Interviewer: The target is a DUF190 domain-containing protein from Massilia, possibly a single domain of it: MAIDLFCYSSNSKEELGLVIKGLSAQVEEFYSNKFIVSLAREASQIHHEIAMEHGLNARSLFLIRVNEKNAVEELPELVSMVKNIVGGNKVIVLLENEKLL

The starting binder is an antibody Fv: VH: DVQLQESGPSLVKPSQTLSLTCSVTGDSDTSHFISWIRKFPGNRLEYMGYVSFTGRTGYNPSLKSRISITRDTSKNQYYLDLNSVTTEDTATYYCANALHTYWGQGTLVTVSA VL: DIVLTQSPATLSVTPGNSVSLSCRASQSVSYLLHWYQQKSHESPRLLIKYTPLLESGIPSRFSGSGSGTDFTLSINSVETEDFGMYFCQQGYRLPHTFGGGTKLEIK

The predicted pose of the binder on its target:
Amino acid sequence: MAIDLFCYSSNSKEELGLVIKGLSAQVEEFYSNKFIVSLAREASQIHHEIAMEHGLNARSLFLIRVNEKNAVEELPELVSMVKNIVGGNKVIVLLENEKLL
Amino acid sequence: DVQLQESGPSLVKPSQTLSLTCSVTGDSDTSHFISWIRKFPGNRLEYMGYVSFTGRTGYNPSLKSRISITRDTSKNQYYLDLNSVTTEDTATYYCANALHTYWGQGTLVTVSA
Amino acid sequence: DIVLTQSPATLSVTPGNSVSLSCRASQSVSYLLHWYQQKSHESPRLLIKYTPLLESGIPSRFSGSGSGTDFTLSINSVETEDFGMYFCQQGYRLPHTFGGGTKLEIK
């Protein structure tokens, strides 16, 4: 069973794309293959509505897949890294597109 | 929001172990990486290493035989131990919450006989 | 270790003028290049992360550019509070080394 983190951002797709290059490199260094970071995508109408339920005007998003079962214990640290790199007021992270982290 | 404060001795004799504590307070600090960085006389900065929330560490290879970075999750404190110091270890020591805006004020440690 | 070479070592500028500070890496660090300001008796302050991303609370007169091995910090219309040391740091490989710094001083 795959676990996905939906990371919604108020950055444009282009801005988020630059951030993701840095984030992907750091995730590889600290976690190896435990997490897989997707490319940036533009937020659809549905994505925008979901993010707005949590107070973010999302323009873009990306996903992080939990690739190993034992990586779940490291999620708090990963989420903190995402918020610090992307900007805490510019990103929200939803576990399985439902639970705000 | 997040505040970091270094504490420990300001004077250490050669061959002893330098031990410092980083105390972290604020809303989001329990999930962050903590790094130790030092600044030598002459304004050279050296990255010493980090410890993660789950206890993973990464050390500067030049220090690997002498350095230990640990944490106590119940106290939200992070520790630097540097063994077998020499006068070349005299520096201002900082803890920082990764590469973000949160740095401690720094503590000057002098290594002298 | 990845060596970061900052130039010039000292840069004198009259407030109101613009400046550029260089940071060159001995091997590619992709976009994982960060800039810090440090004034006398203060801790370093993160200005720019991941090459062009301005940290929250930093004035927009600061900007960063580059990729790979060549990076630039630009300050448009330098203000008196901008004088001090500027360091680059790479986050690509441990140890996350710093450059030797550029001192920005009043002309």

Where does it sit?

Designer: On a mostly helical surface mixing hydrophobic and charged side chains. These structures and outcomes are computed predictions, with no binding measurements behind them. Binder residues carry VH or VL, unlabelled residues are the target's, and numbering is sequential along each chain.

Interviewer: Rate VH Thr54Ser + VH Ala98Leu as positive, negative, or null for affinity.

Designer: Positive, by prediction, so this becomes the baseline. VH Ser54 gives up threonine's packing against Glu74, keeps the backbone hydrogen bond to Glu77, and adds a side-chain bond to it. VH Leu98 reaches Phe30 and Met81, where alanine had no lasting contact, plausibly burying hydrophobic surface. Either mutation could be responsible.

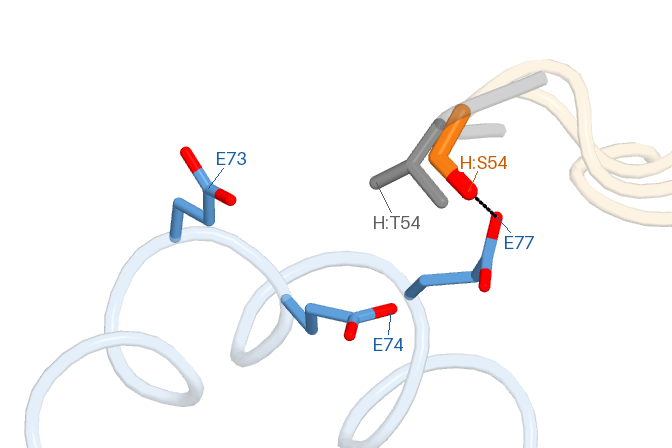
VH Thr54Ser near Glu73, Glu74 and Glu77, with the old side chain gray, the new orange and target residues blue. In every panel, a dashed line is a polar contact in that particular model; some don't hold up in repeat predictions, and the text doesn't count them.

Interviewer: Classify VH Phe33Gly + VL His96Tyr as affinity-enhancing, affinity-reducing, or neutral.

Designer: Strongly affinity-reducing, as modelled, and no reliable pose emerges. VH Phe33 lies against Phe30, Glu77 and Met81, so glycine probably leaves a cavity. Tyrosine may also disrupt the hydrogen bond from VL His96 to Glu29.

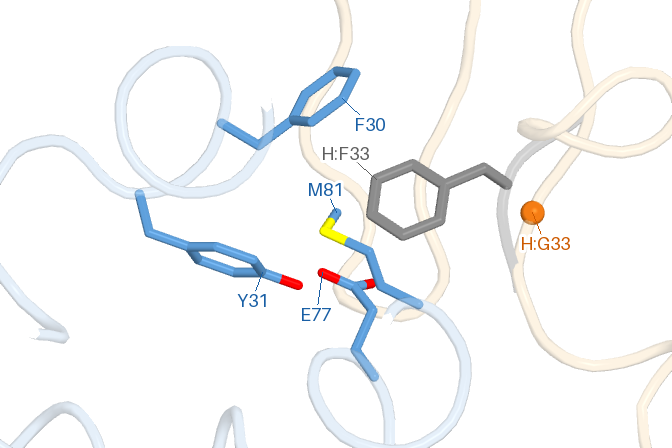
VH Phe33Gly laid onto the earlier pose, near Phe30, Glu77 and Met81.

Interviewer: Can you tell me whether VH Ser54Asn + VL Tyr50Gln damages the interface?

Designer: Yes, predicted binding suffers. VH Asn54 preserves the hydrogen bonding to Glu77. VL Gln50 bonds to Gly22's backbone but loses tyrosine's contact with Ile85, so lost hydrophobic packing may be the cost.

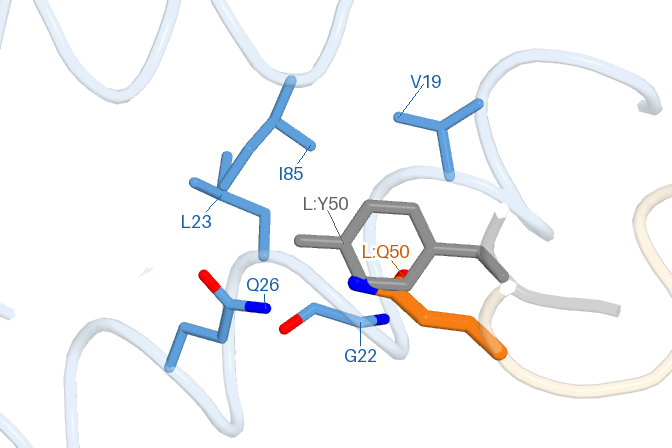
VL Tyr50Gln near Val19, Gly22 and Ile85.

Interviewer: Does VH Ser52Tyr + VL Leu53Met gain or lose affinity?

Designer: It loses a great deal of predicted affinity and cannot be placed confidently. The small VH Ser52 hydrogen-bonds to Glu77, where a tyrosine ring may not fit. Methionine could also disturb the contact between VL Leu53 and Val19.

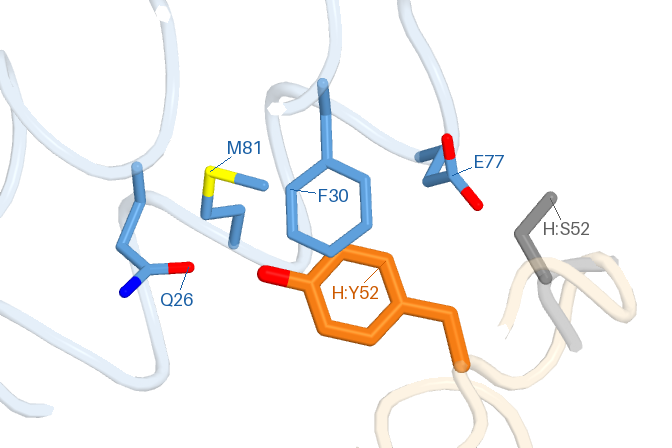
VH Ser52Tyr near Phe30, Glu77 and Met81.

Interviewer: How do you rate VL Tyr50Thr + VL Leu53Arg?

Designer: Negative for computed affinity. VL Thr50 keeps Ile85 but loses Gly22, while VL Arg53 leaves Val19 and bonds to Asn84's backbone. The binder shifts, separating VH Phe33 from Met81 and breaking the bond from VH Ser52 to Glu77. New contacts with Glu74 apparently don't compensate.

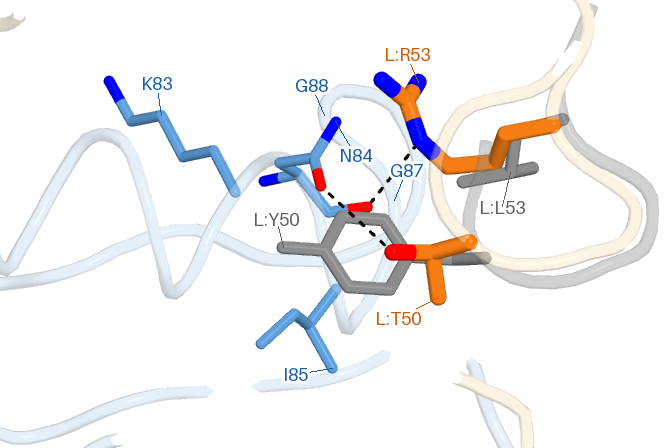
VL Tyr50Thr + VL Leu53Arg near Asn84 and Ile85, with the old binder laid onto the new pose.

Interviewer: How would you classify VH Thr30Asn + VH Ser54Arg?

Designer: About neutral in the prediction, so the baseline stays. VH Arg54 trades serine's side-chain bond to Glu77 for salt bridges with Glu73 and Glu74, while VH Asn30 loses threonine's contact with Asn84. A gain and a loss may cancel.

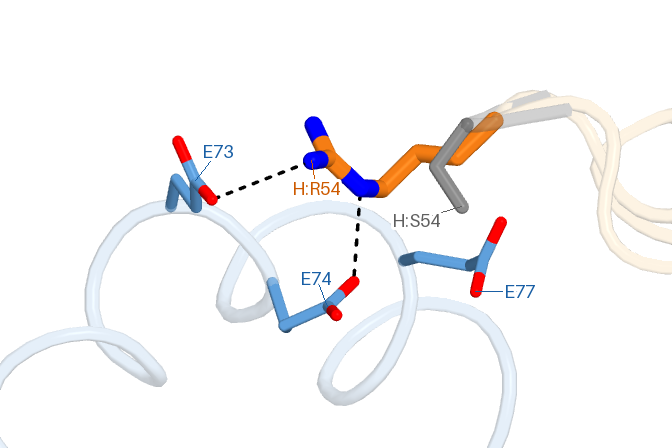
VH Ser54Arg near Glu73, Glu74 and Glu77.

Interviewer: Does VH Phe33Leu + VL Leu94Ile harm the interface?

Designer: No, binding is expected to hold, though neither mutation is kept. VH Leu33 retains Phe30 but not Glu77 or Met81, and VL Ile94 preserves the backbone bond to Glu29. VH Ser52 and VH Ser54 lose their bonds to Glu77, perhaps offset by new contacts, including a bond from VH Ser54 to Glu74.

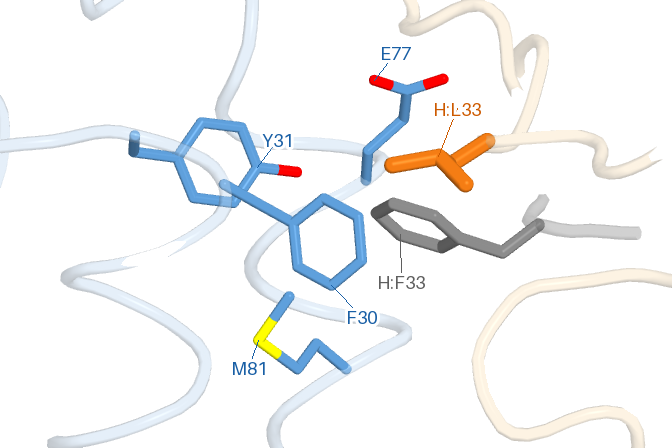
VH Phe33Leu near Phe30, Glu77 and Met81.

Interviewer: Tell me whether VH Thr30Ile + VL Leu94Phe gains or loses affinity.

Designer: It gains predicted affinity and becomes the baseline. VH Ile30 touches Asn84 as threonine did, and VL Phe94 loses the backbone bond to Glu29, so the mutated residues explain little. The benefit may be indirect: VH Phe33 now meets Ser80, VH Arg56 rests against Phe30, and VH Leu98 reaches Asn84, although some VL contacts disappear.

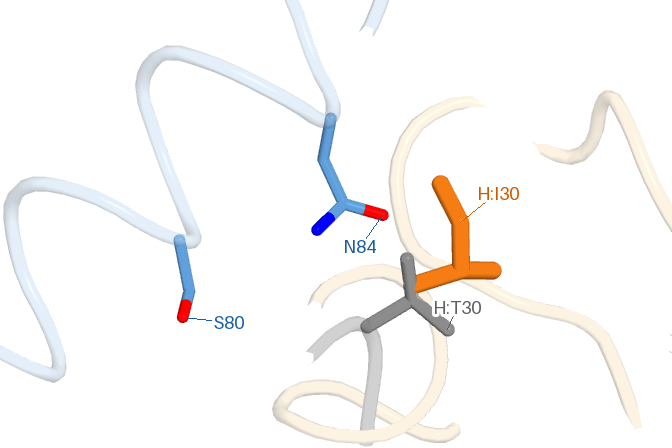
VH Thr30Ile near Ser80 and Asn84.

Interviewer: Is VH Phe53Arg + VL Pro52Leu positive, negative, or null?

Designer: Roughly null, as computed, and it isn't adopted. VH Arg53 only grazes Glu77, losing the backbone bond phenylalanine made. VL Leu52 sits against Leu18 as proline did, exchanging one nonpolar contact for another.

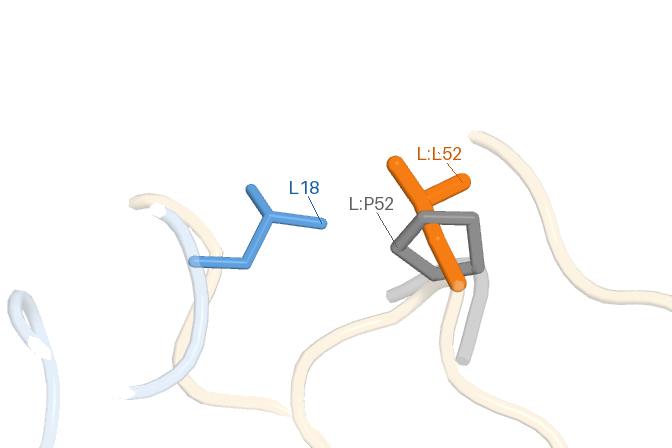
VL Pro52Leu beside Leu18.

Interviewer: Classify the VH Arg56Thr + VL Ser56Arg variant.

Designer: Sharply affinity-reducing, by prediction, with no dependable pose. VH Arg56 forms salt bridges with Glu74 and Glu77, bonds to Phe30's backbone, and lies along Phe30 and Tyr31. Threonine lacks both the reach and the charge. VL Ser56 just brushes Lys90, so arginine there might add repulsion.

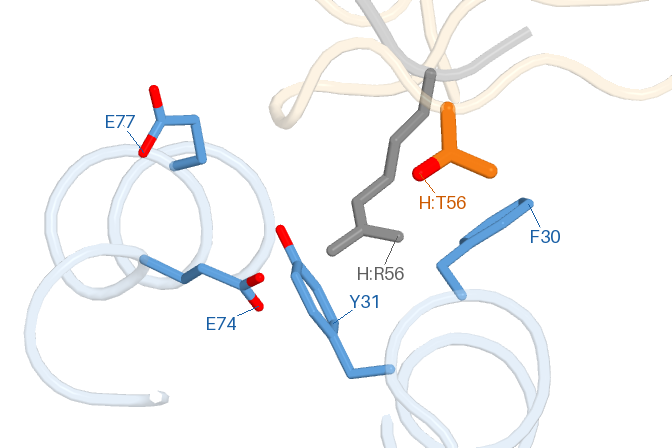
VH Arg56Thr near Phe30, Tyr31, Glu74 and Glu77.

Interviewer: Would VH Leu98Asp + VL Tyr50Trp damage the interface?

Designer: Yes, modelled binding suffers badly, and the binder's placement becomes uncertain. VH Leu98 nestles against Asn84 and Ile85, where aspartate could bury an unpaired charge. VL Tyr50 lies close to Val19 and Gly22, and tryptophan may crowd that helix.

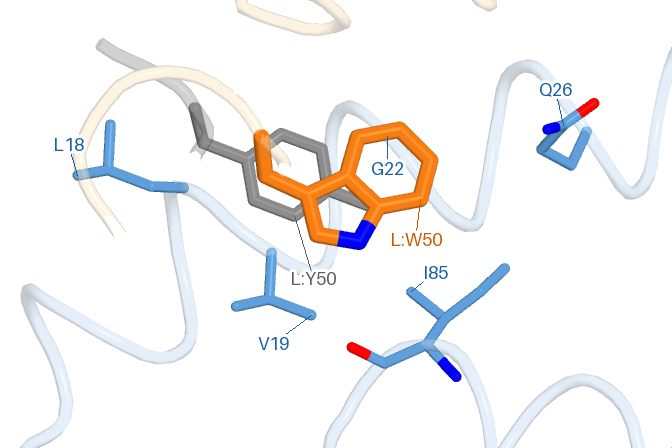
VL Tyr50Trp near Val19, Gly22 and Ile85.

Interviewer: Does affinity rise or fall with VH Phe33Arg + VH Phe53Lys?

Designer: It is predicted to fall steeply, leaving no trustworthy pose. Nearby Glu77 might welcome positive charge, but VH Phe33 also covers Phe30 and Met81, probably poor partners for arginine. Lysine may additionally unsettle the backbone bond from VH Phe53 to Glu77.

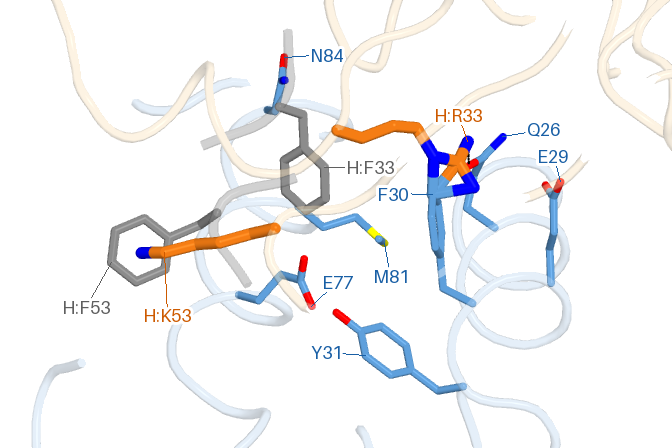
VH Phe33Arg + VH Phe53Lys near Phe30, Glu77 and Met81.

Interviewer: Rate VH Ser54Asp + VH Arg56Lys for affinity.

Designer: Strongly negative, as modelled, without a convincing pose. Aspartate replaces a serine bonded to Glu77 and probably repels that acidic patch. Lysine keeps the charge of VH Arg56 but may not reproduce the hydrogen bonding of its broad, flat guanidinium group.

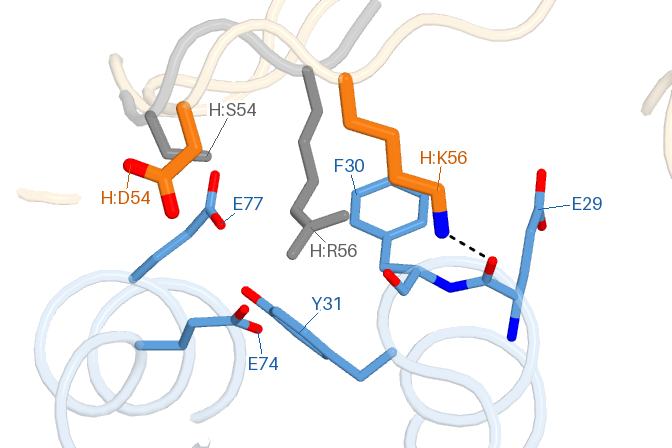
VH Ser54Asp + VH Arg56Lys near Phe30, Glu74 and Glu77.

Interviewer: Is VH Asp29Gln + VH Leu98Gln enhancing, reducing, or neutral?

Designer: Approximately neutral for predicted affinity, so the baseline stands. VH Gln29 replaces a salt bridge to Lys83 with a hydrogen bond. VH Gln98 loses Ile85 but stays against Asn84 and bonds to Gln26, suggesting that an uncharged polar residue can work here.

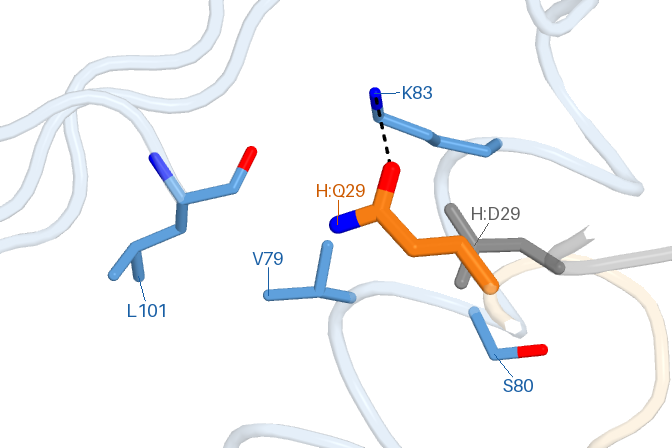
VH Asp29Gln near Ser80 and Lys83.

Interviewer: Can you say whether VH Ile30Leu + VH Phe53Arg damages the interface?

Designer: No, it is expected to benefit binding, and it becomes the baseline. VH Leu30 leans on Lys83 instead of Asn84, while VH Arg53 gives up the backbone bond to Glu77. Elsewhere, VH His32 reaches Pro76, VL Ser30 bonds to Lys21, and VL Tyr31 bonds to Leu18's backbone. VH Phe53Arg also appears in a neutral pair, which points toward the leucine without proving it.

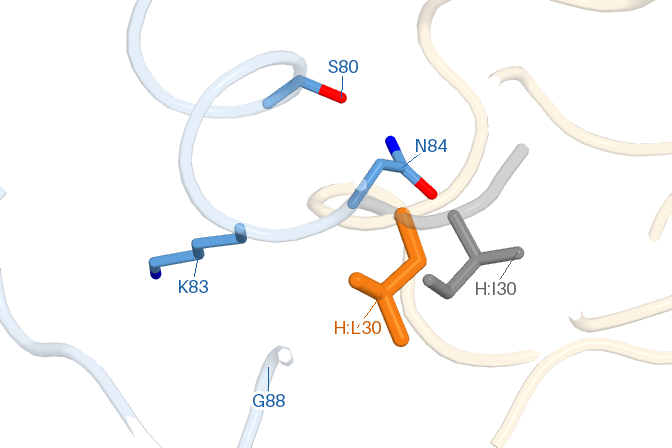
VH Ile30Leu near Ser80, Lys83 and Asn84.

Interviewer: Which design is best overall?

Designer: The one carrying VH Thr30Leu + VH Phe53Arg + VH Thr54Ser + VH Ala98Leu + VL Leu94Phe: VH: DVQLQESGPSLVKPSQTLSLTCSVTGDSDLSHFISWIRKFPGNRLEYMGYVSRSGRTGYNPSLKSRISITRDTSKNQYYLDLNSVTTEDTATYYCANLLHTYWGQGTLVTVSA VL: DIVLTQSPATLSVTPGNSVSLSCRASQSVSYLLHWYQQKSHESPRLLIKYTPLLESGIPSRFSGSGSGTDFTLSINSVETEDFGMYFCQQGYRFPHTFGGGTKLEIK

Its predicted binding is far better than the starting design's, though confidence in the interface is moderate.

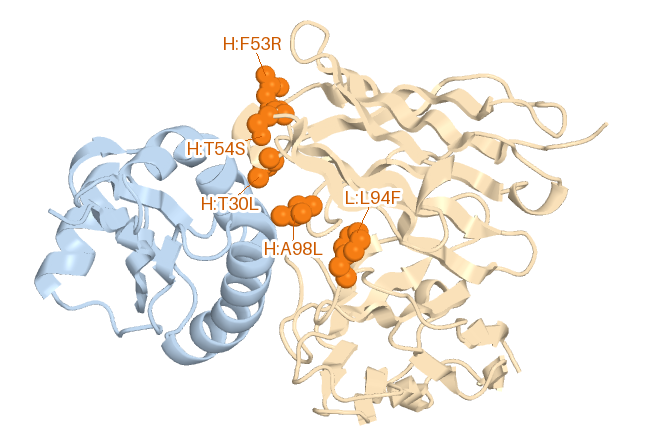
The final complex, with the target pale blue, the binder pale orange and changed side chains as orange spheres.

Interviewer: What does this target want from a binder?

Designer: The predictions favor hydrophobic cover for Phe30, Met81 and Ile85, supplied by VH Phe33 and VH Leu98, with VH Leu33 or VH Gln98 apparently tolerated. Around Glu74 and Glu77, they favor small hydrogen-bond donors, VH Ser52 and VH Ser54, alongside the long, positive VH Arg56, although VH Arg54 also fits. VH Leu30 against Lys83 and VL Tyr50 over Val19, Gly22 and Ile85 extend the packing.

Because the mutations come in pairs, individual preferences remain inferences. Still, the predictions argue against glycine or arginine at VH position 33, bulk at VH position 52, negative charge at VH positions 54 and 98, and replacing VH Arg56 or VL Tyr50.